Scientist: The target is the leucine-rich repeat domain-containing protein from Collinsella sp. An271: MHPASSITSLDLSGCPALVSLDCSGNLIESLDLSGLPALERLDCWDNLIESLDVSACPSLWQLYCQGNRIADLTALREWLAQDGRLGAVEPQLAGEGEIEI

The starting nanobody, numbered sequentially along its chain, is: DVQLVESGGGLVQAGGSLRVSCAASGRIRRVAAFGWFRQAPGKEREFVAAIYRLVDETYYADSVKGRFTISRDSAKNTVYLQMNSLKPEDTAVYYCAATRTYDIDRIPPEGEYDYWGQGTQVTVSS

Predicted starting complex, target first:
């Protein structure tokens, strides 16, 4: 999944045994995780994602989704605050342009 | 892939300052963190500093804390190492490196860096 830096969508319906996904640095606007019950690690940082629902991934313990356009981070912050979870959900670029700190 | 080119090395007196630069090109969006390493003659390469892209978290080796500052200019795709209060033991070839691995709970170990520059010589005279 690394050769194309301009991927805009990703169909994961055929990958129920997937444990690790790194789709970072693309142009993905949405990511449907409902078919990935075995997913443990997700790196999707630096895309154009506007919402991300990880509730379908009970095995997930690592999530990096910073550098997207996710406006409501409430559920992701709660997810990250649980014991045994690793990752980052901030910063996001929604509504602020492409300013990096 | 990612290409890294260091510059700005040179000769400087002890107590002086020098800034080295690392120009990054290629698929920068694949990079999670940039690092500086150094190798003195007859010694193994050692970690100096690291900076994570998007979150700008920084890490330093104990030997350089308070004297060196790593920073980025994302518009120029350039990573800097500002070296102040230089000592003769800072003499080394300084290497820029990049990793695709995000793990902000720790300093990225040398083995996780996938891309390396050719290095720039820094010599600190007494």
């Amino acid at each position: 999944m690394h050769p194309a830096s301009s991927i805009t969508s990703l169909d994961l319906s055929g990958c129920p045994a997937l444990v690790s996904l790194d789709c970072s640095g693309n142009l993905i606007e949405s990511l449907d995780l409902s078919g990935l019950p075995a997913l443990e690690r997700l790196d999707c940082w630096d895309n154009l994602i506007e919402s991300l629902d990880v509730s379908a991934c009970p095995s997930l313990w690592q999530l990096y989704c910073q550098g997207n356009r996710i406006a409501d981070l409430t559920a992701l912050r709660e997810w990250l605050a649980q014991d045994g979870r690793l990752g980052a959900v901030e910063p996001q670029l929604a509504g602020e342009g492409e300013i990096e700190i | 892939d990612v290409q890294l080119v260091e510059s700005g090395g040179g000769l400087v007196q002890a107590g002086g300052s020098l800034r080295v630069s690392c120009a990054a090109s290629g698929r920068i969006r694949r990079v999670a963190a940039f690092g500086w390493f150094r190798q003195a003659p007859g010694k193994e390469r050692e970690f100096v500093a690291a900076i994570y892209r998007l979150v700008d978290e920084t890490y330093y080796a104990d030997s350089v804390k308070g004297r060196f500052t790593i920073s980025r200019d994302s518009a120029k795709n350039t990573v800097y190492l500002q070296m102040n209060s230089l000592k003769p033991e800072d003499t080394a070839v300084y290497y820029c490196a990049a990793t695709r691995t995000y793990d902000i709970d720790r300093i990225p170990p040398e083995g996780e860096y996938d891309y390396w520059g050719q290095g720039t010589q820094v010599t600190v005279s007494s």

All structures and binding effects here come from computation rather than measurement.

I only have budget for changes that improve binding. Does Y102R, in the binder's CDR3, qualify?

Colleague: It doesn't; predicted binding goes down. Tyr102 rests against the target's Trp45, Tyr64 and Gln66 and hydrogen bonds to Gln66. The arginine candidate has no reliable placement, perhaps because a flexible, charged side chain replaces a ring poorly on this aromatic patch.

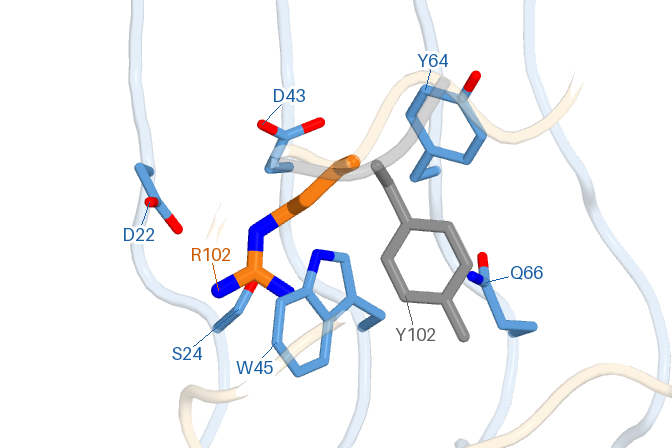
Y102R laid onto the parent's pose, with the old side chain gray, the new one orange and target residues, including Trp45, Tyr64 and Gln66, blue. Dashes in these pictures mark polar contacts in a single prediction; a bond that most other predictions lack is treated as absent in the text.

Scientist: Would swapping the parent for the L54W candidate, changed in CDR2, be an improvement?

Colleague: No, a predicted setback. Leu54 sits against the target's Trp45, Asp46 and Gln66, whereas with tryptophan the binding arrangement becomes uncertain. The double ring may be too bulky for that space.

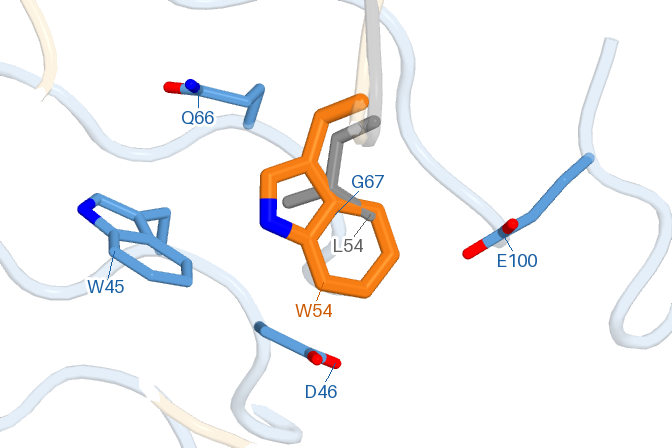
L54W laid onto the parent's pose, near target Trp45, Asp46 and Gln66.

Scientist: Is L54I likely to hurt the interaction?

Colleague: No, it is predicted to help. Isoleucine keeps leucine's contacts with the target's Trp45, Asp46 and Gln66 and adds Gly67 and Pro91. It is the same size but branches nearer the backbone, which may fit this surface better. This candidate becomes the parent.

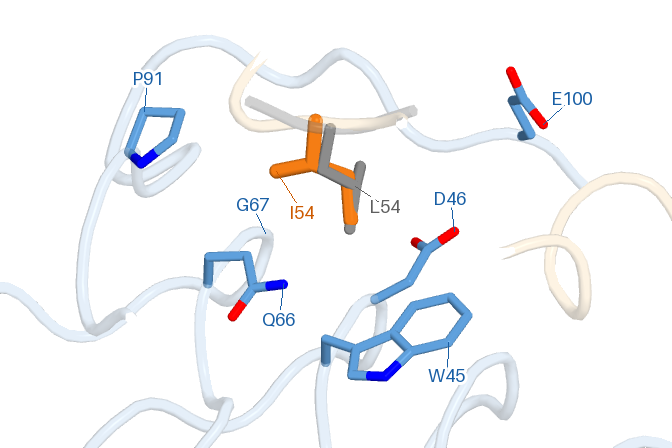
L54I with target Trp45, Asp46, Gln66, Gly67 and Pro91.

Scientist: Does Y102M earn a place in the budget?

Colleague: It doesn't; computed binding falls sharply. Methionine lacks the ring that lies against the target's Trp45 and Tyr64, as well as tyrosine's capacity to hydrogen bond to Gln66. Those losses may be the cause, but the new contacts are too uncertain to read.

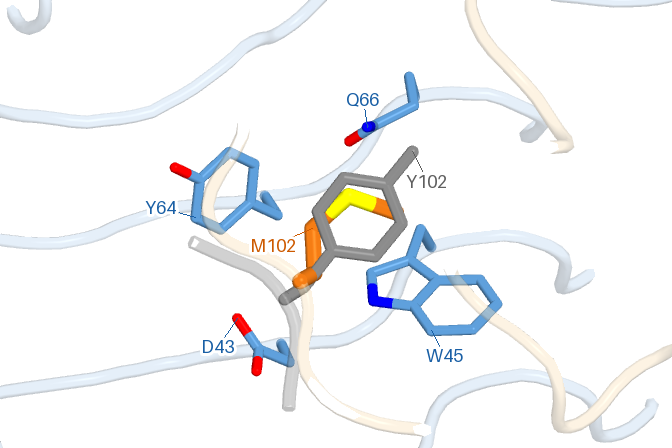
Y102M with target Asp43, Trp45, Tyr64 and Gln66.

Scientist: Would a candidate combining R30G, V55L, Y102M and I104K improve on the parent?

Colleague: Yes, a predicted improvement, and all four changes carry forward. In CDR1, Arg30 only grazes the target's Trp45, while Gly30 makes a backbone hydrogen bond to its Asp46. In CDR2, Val55 skims the target's Gln66, Glu90 and Pro91, while the longer Leu55 settles against Gln66.

In CDR3, Met102 keeps the contacts with the target's Trp45 and Tyr64 but gives up Gln66. Lys104, like the isoleucine before it, lies against Tyr64 and hydrogen bonds to it through the backbone. The binder's unchanged Arg29 also gains contact with the target's Asn26 and Leu27. So a change that hurts alone can belong to a favorable set, though this comparison cannot divide the credit.

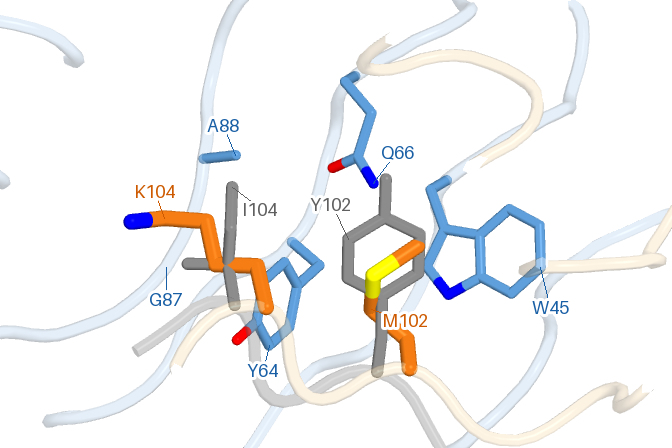
Y102M and I104K with target Trp45, Tyr64, Gln66, Gly87 and Ala88.

Scientist: Should I expect V31W, in CDR1, to hurt?

Colleague: Yes, the prediction is that it hurts badly. Val31 only brushes the target's Trp45, and tryptophan yields no dependable complex. A large ring may crowd the interface or distort the loop.

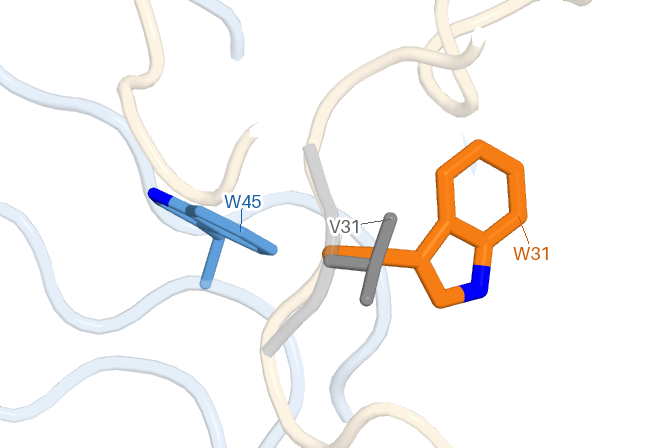
V31W laid onto the parent's pose, beside target Trp45.

Scientist: Does going back to leucine with I54L qualify as a gain?

Colleague: It doesn't; predicted binding is about flat. Leucine holds on to the target's Trp45, Asp46 and Gly67 while losing Gln66 and Pro91. Isoleucine's extra contacts apparently matter less in this parent than earlier. Ile54 stays.

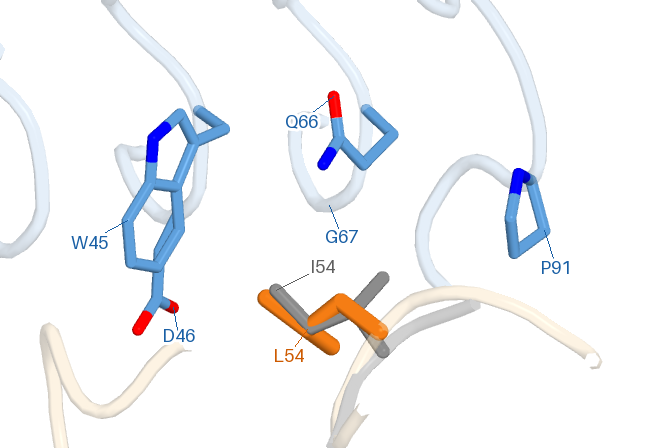
I54L with target Trp45, Asp46, Gln66, Gly67 and Pro91.

Scientist: Would restoring tyrosine with M102Y give us a better binder?

Colleague: No, a large computed setback. Met102 lies against the target's Trp45 and Tyr64, and with tyrosine the binder can no longer be placed with any certainty. The preference has reversed, which suggests that the changes at binder positions 30, 55 and 104, or some of them, alter what fits here.

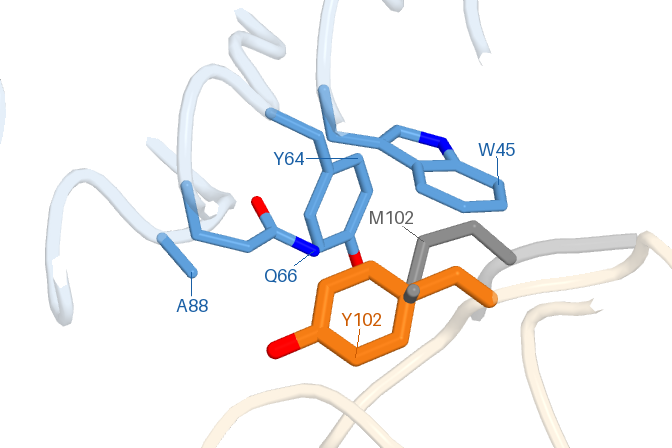
M102Y laid onto the parent's pose, near target Trp45, Tyr64 and Gln66.

Scientist: Is the reversal G30R likely to weaken binding?

Colleague: Yes, it is expected to weaken it greatly. Gly30 hydrogen bonds through its backbone to the target's Asp46, while arginine leaves the complex ill defined. This isolates glycine as important in the current parent, possibly because it permits a close approach or a backbone shape that arginine resists.

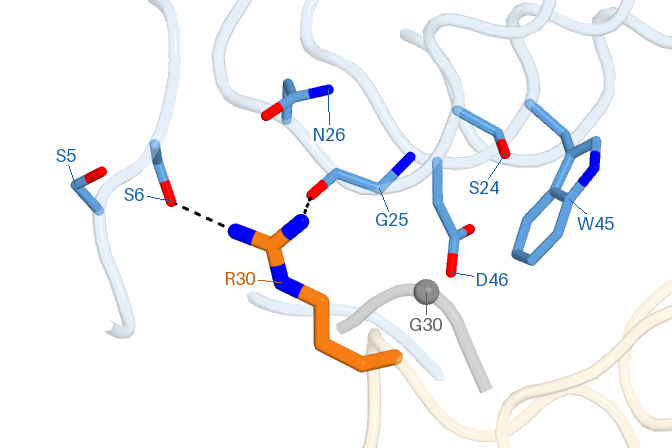
G30R with target Gly25, Asn26, Trp45 and Asp46.

Scientist: Is A32N, in CDR1, worth paying for?

Colleague: It isn't; modelled binding drops steeply. Ala32 sets its methyl group against the target's Trp45. No trustworthy arrangement emerges for asparagine, whose larger, polar side chain may lack both room and hydrogen bond partners there.

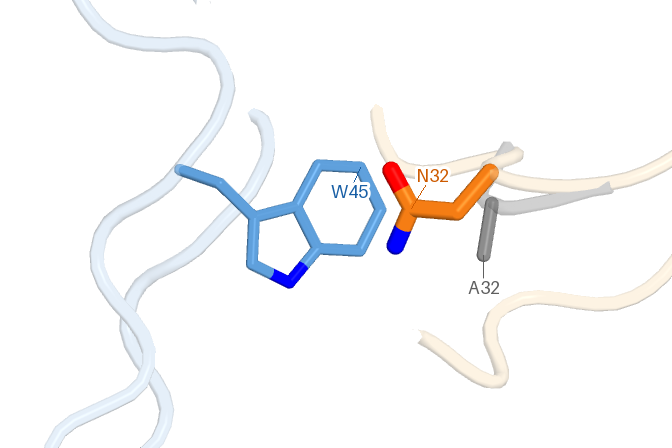
A32N laid onto the parent's pose, beside target Trp45.

Scientist: Would trading the parent for R29K, also in CDR1, move us forward?

Colleague: No, a major predicted setback. Arg29 lies along the target's Gly25, Asn26 and Leu27, hydrogen bonds to the backbones of Asn26 and Asp46, and forms a salt bridge with Asp46. Lysine keeps the charge but gives no clear binding mode. Its single amine probably cannot reproduce the network made by arginine's flat guanidinium group.

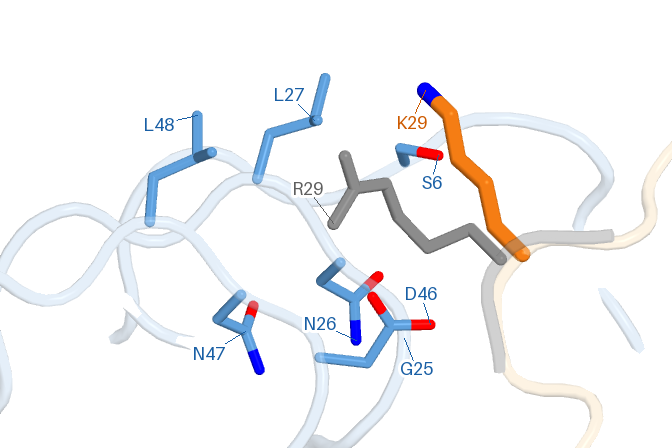
R29K laid onto the parent's pose, near target Gly25, Asn26, Leu27 and Asp46.

Scientist: Is R29D likely to do harm?

Colleague: Yes, severe harm is predicted, and the candidate's contacts are unresolved. Aspartate is short and cannot donate arginine's hydrogen bonds to the target backbone. It would also put a negative charge near the target's Asp46, plausibly turning attraction into repulsion.

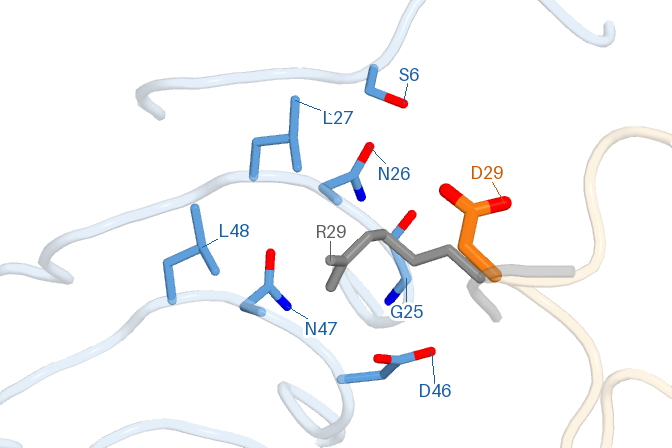
R29D laid onto the parent's pose, near target Gly25, Asn26, Leu27 and Asp46.

Scientist: Does E57I, in CDR2, qualify for the budget?

Colleague: It qualifies; predicted binding goes up, and this becomes the parent. Neither Glu57 nor Ile57 touches the target consistently, so contacts don't explain the gain. Removing a negative charge might help against an acidic target, but that is conjecture.

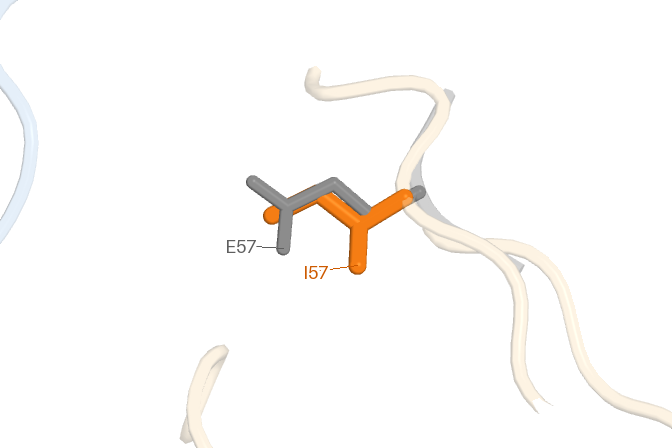
E57I, with no target residue close enough to be drawn.

Scientist: Would switching to R53T, in the same loop, be a step up?

Colleague: No, a long step down in computed binding. Arg53 forms another salt bridge with the target's Asp46, which short, neutral threonine cannot supply. The candidate finds no convincing position on the target, consistent with that charge pair helping to anchor it.

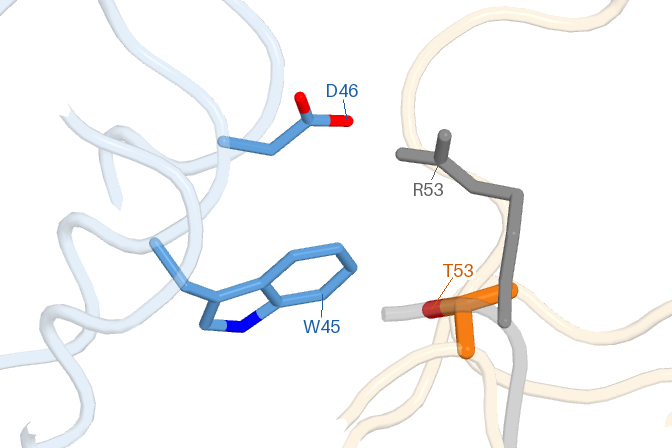
R53T laid onto the parent's pose, near target Trp45 and Asp46.

Scientist: Is K104Q, in CDR3, likely to hurt the interaction?

Colleague: Yes, the predicted loss is large. Lys104 touches the target's Tyr64 and Gly87 and makes a backbone hydrogen bond to Tyr64. Glutamine retains only the packing against Tyr64, and the binder's Leu55 shifts from the target's Gln66 to Pro91. Isoleucine also supports that hydrogen bond in earlier parents, so nonpolar side-chain surface may help position the backbone.

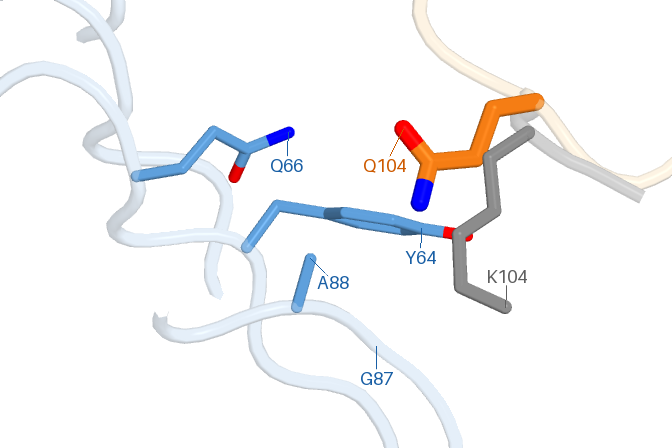
K104Q with target Tyr64, Gln66, Gly87 and Ala88.

Scientist: Does L55Y, in CDR2, make the cut?

Colleague: It doesn't; expected binding is far weaker. Leu55 nestles against the target's Gln66 and Ala88, whereas tyrosine hydrogen bonds to Gln66 and leans on Pro91. Elsewhere, the binder's Arg29 loses its packing against target Asn26, and target Tyr64 loses both its contact with Met102 and its hydrogen bond to the Lys104 backbone. Accommodating the ring seems to disturb the wider interface.

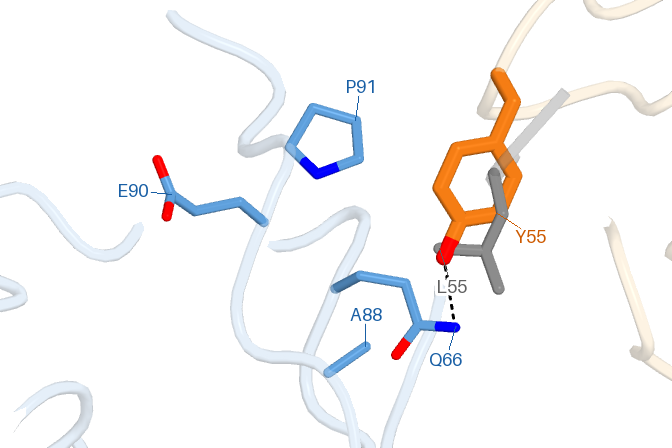
L55Y with target Gln66, Ala88, Glu90 and Pro91.

Scientist: Would replacing the parent with A32Y improve matters?

Colleague: No, a large predicted setback. The binder's Ala32 already reaches the target's Trp45, so a tyrosine ring probably has too little room. How this candidate would sit remains unclear.

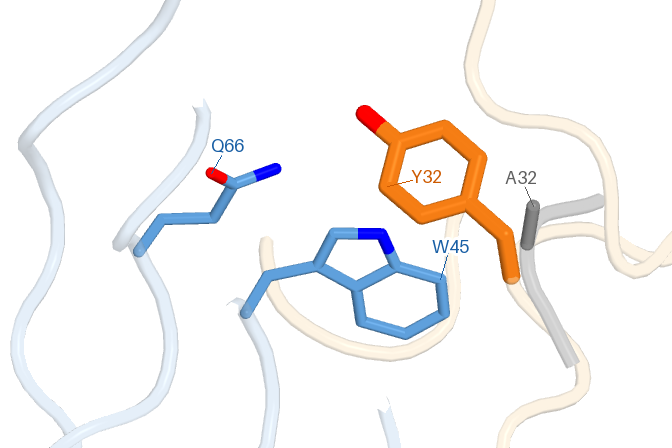
A32Y with target Trp45 and Gln66.

Scientist: Is A32V likely to cost us binding?

Colleague: Yes, a great deal, by the prediction. Alanine's contact with the target's Trp45 gives way to no credible bound arrangement. Valine is nonpolar and only modestly larger, so taken with asparagine and tyrosine, it points to size as the likely limit.

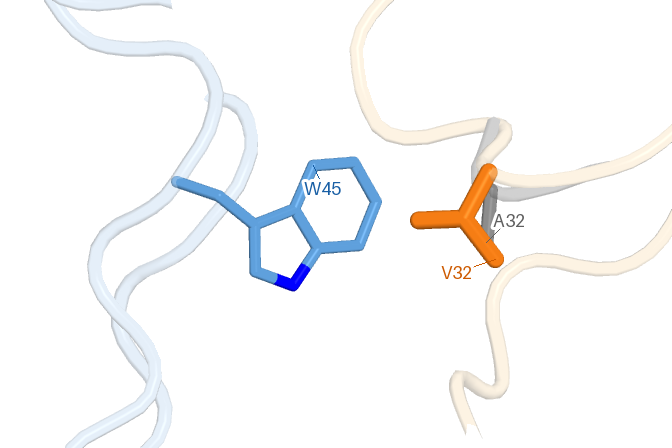
A32V laid onto the parent's pose, beside target Trp45.

Scientist: Which design comes out best overall?

Colleague: The one carrying R30G, L54I, V55L, E57I, Y102M and I104K. It is predicted to bind far better than the start, and its interface is modelled with confidence: DVQLVESGGGLVQAGGSLRVSCAASGRIRGVAAFGWFRQAPGKEREFVAAIYRILDITYYADSVKGRFTISRDSAKNTVYLQMNSLKPEDTAVYYCAATRTMDKDRIPPEGEYDYWGQGTQVTVSS

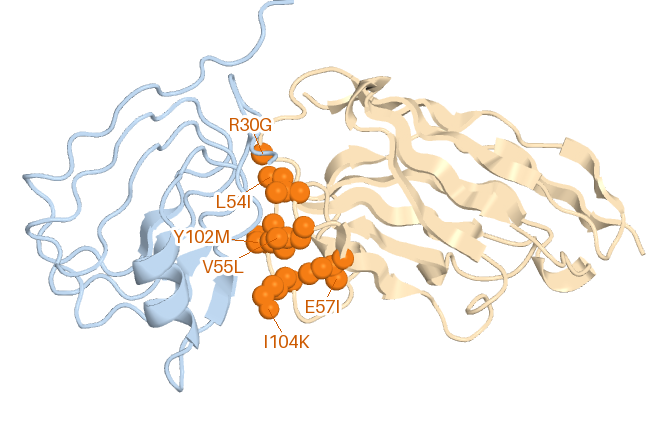
The final complex, with the target pale blue, the binder pale orange and side chains that differ from the start as orange spheres.

Scientist: What does this target want from a binder?

Colleague: The predictions favor a polar anchor on the target's Asp46, with close packing around its Trp45, Tyr64 and Gln66. The anchor comes from the binder's Arg29 and Arg53, which form salt bridges, and the backbone of Gly30. At position 29, positive charge alone appears insufficient.

For packing, they favor a tiny alanine at binder position 32, isoleucine or leucine at 54, and leucine over tyrosine at 55. Met102 covers the target's aromatic pair, but is preferred to tyrosine only in the design that also has Gly30, Leu55 and Lys104. Lysine suits 104 better than glutamine, keeping the backbone bond to the target's Tyr64. Ile57 is favored without any steady contact.

They argue against replacing either anchoring arginine, restoring arginine at 30, enlarging Ala32, or putting bulky rings at 31, 54 or 55.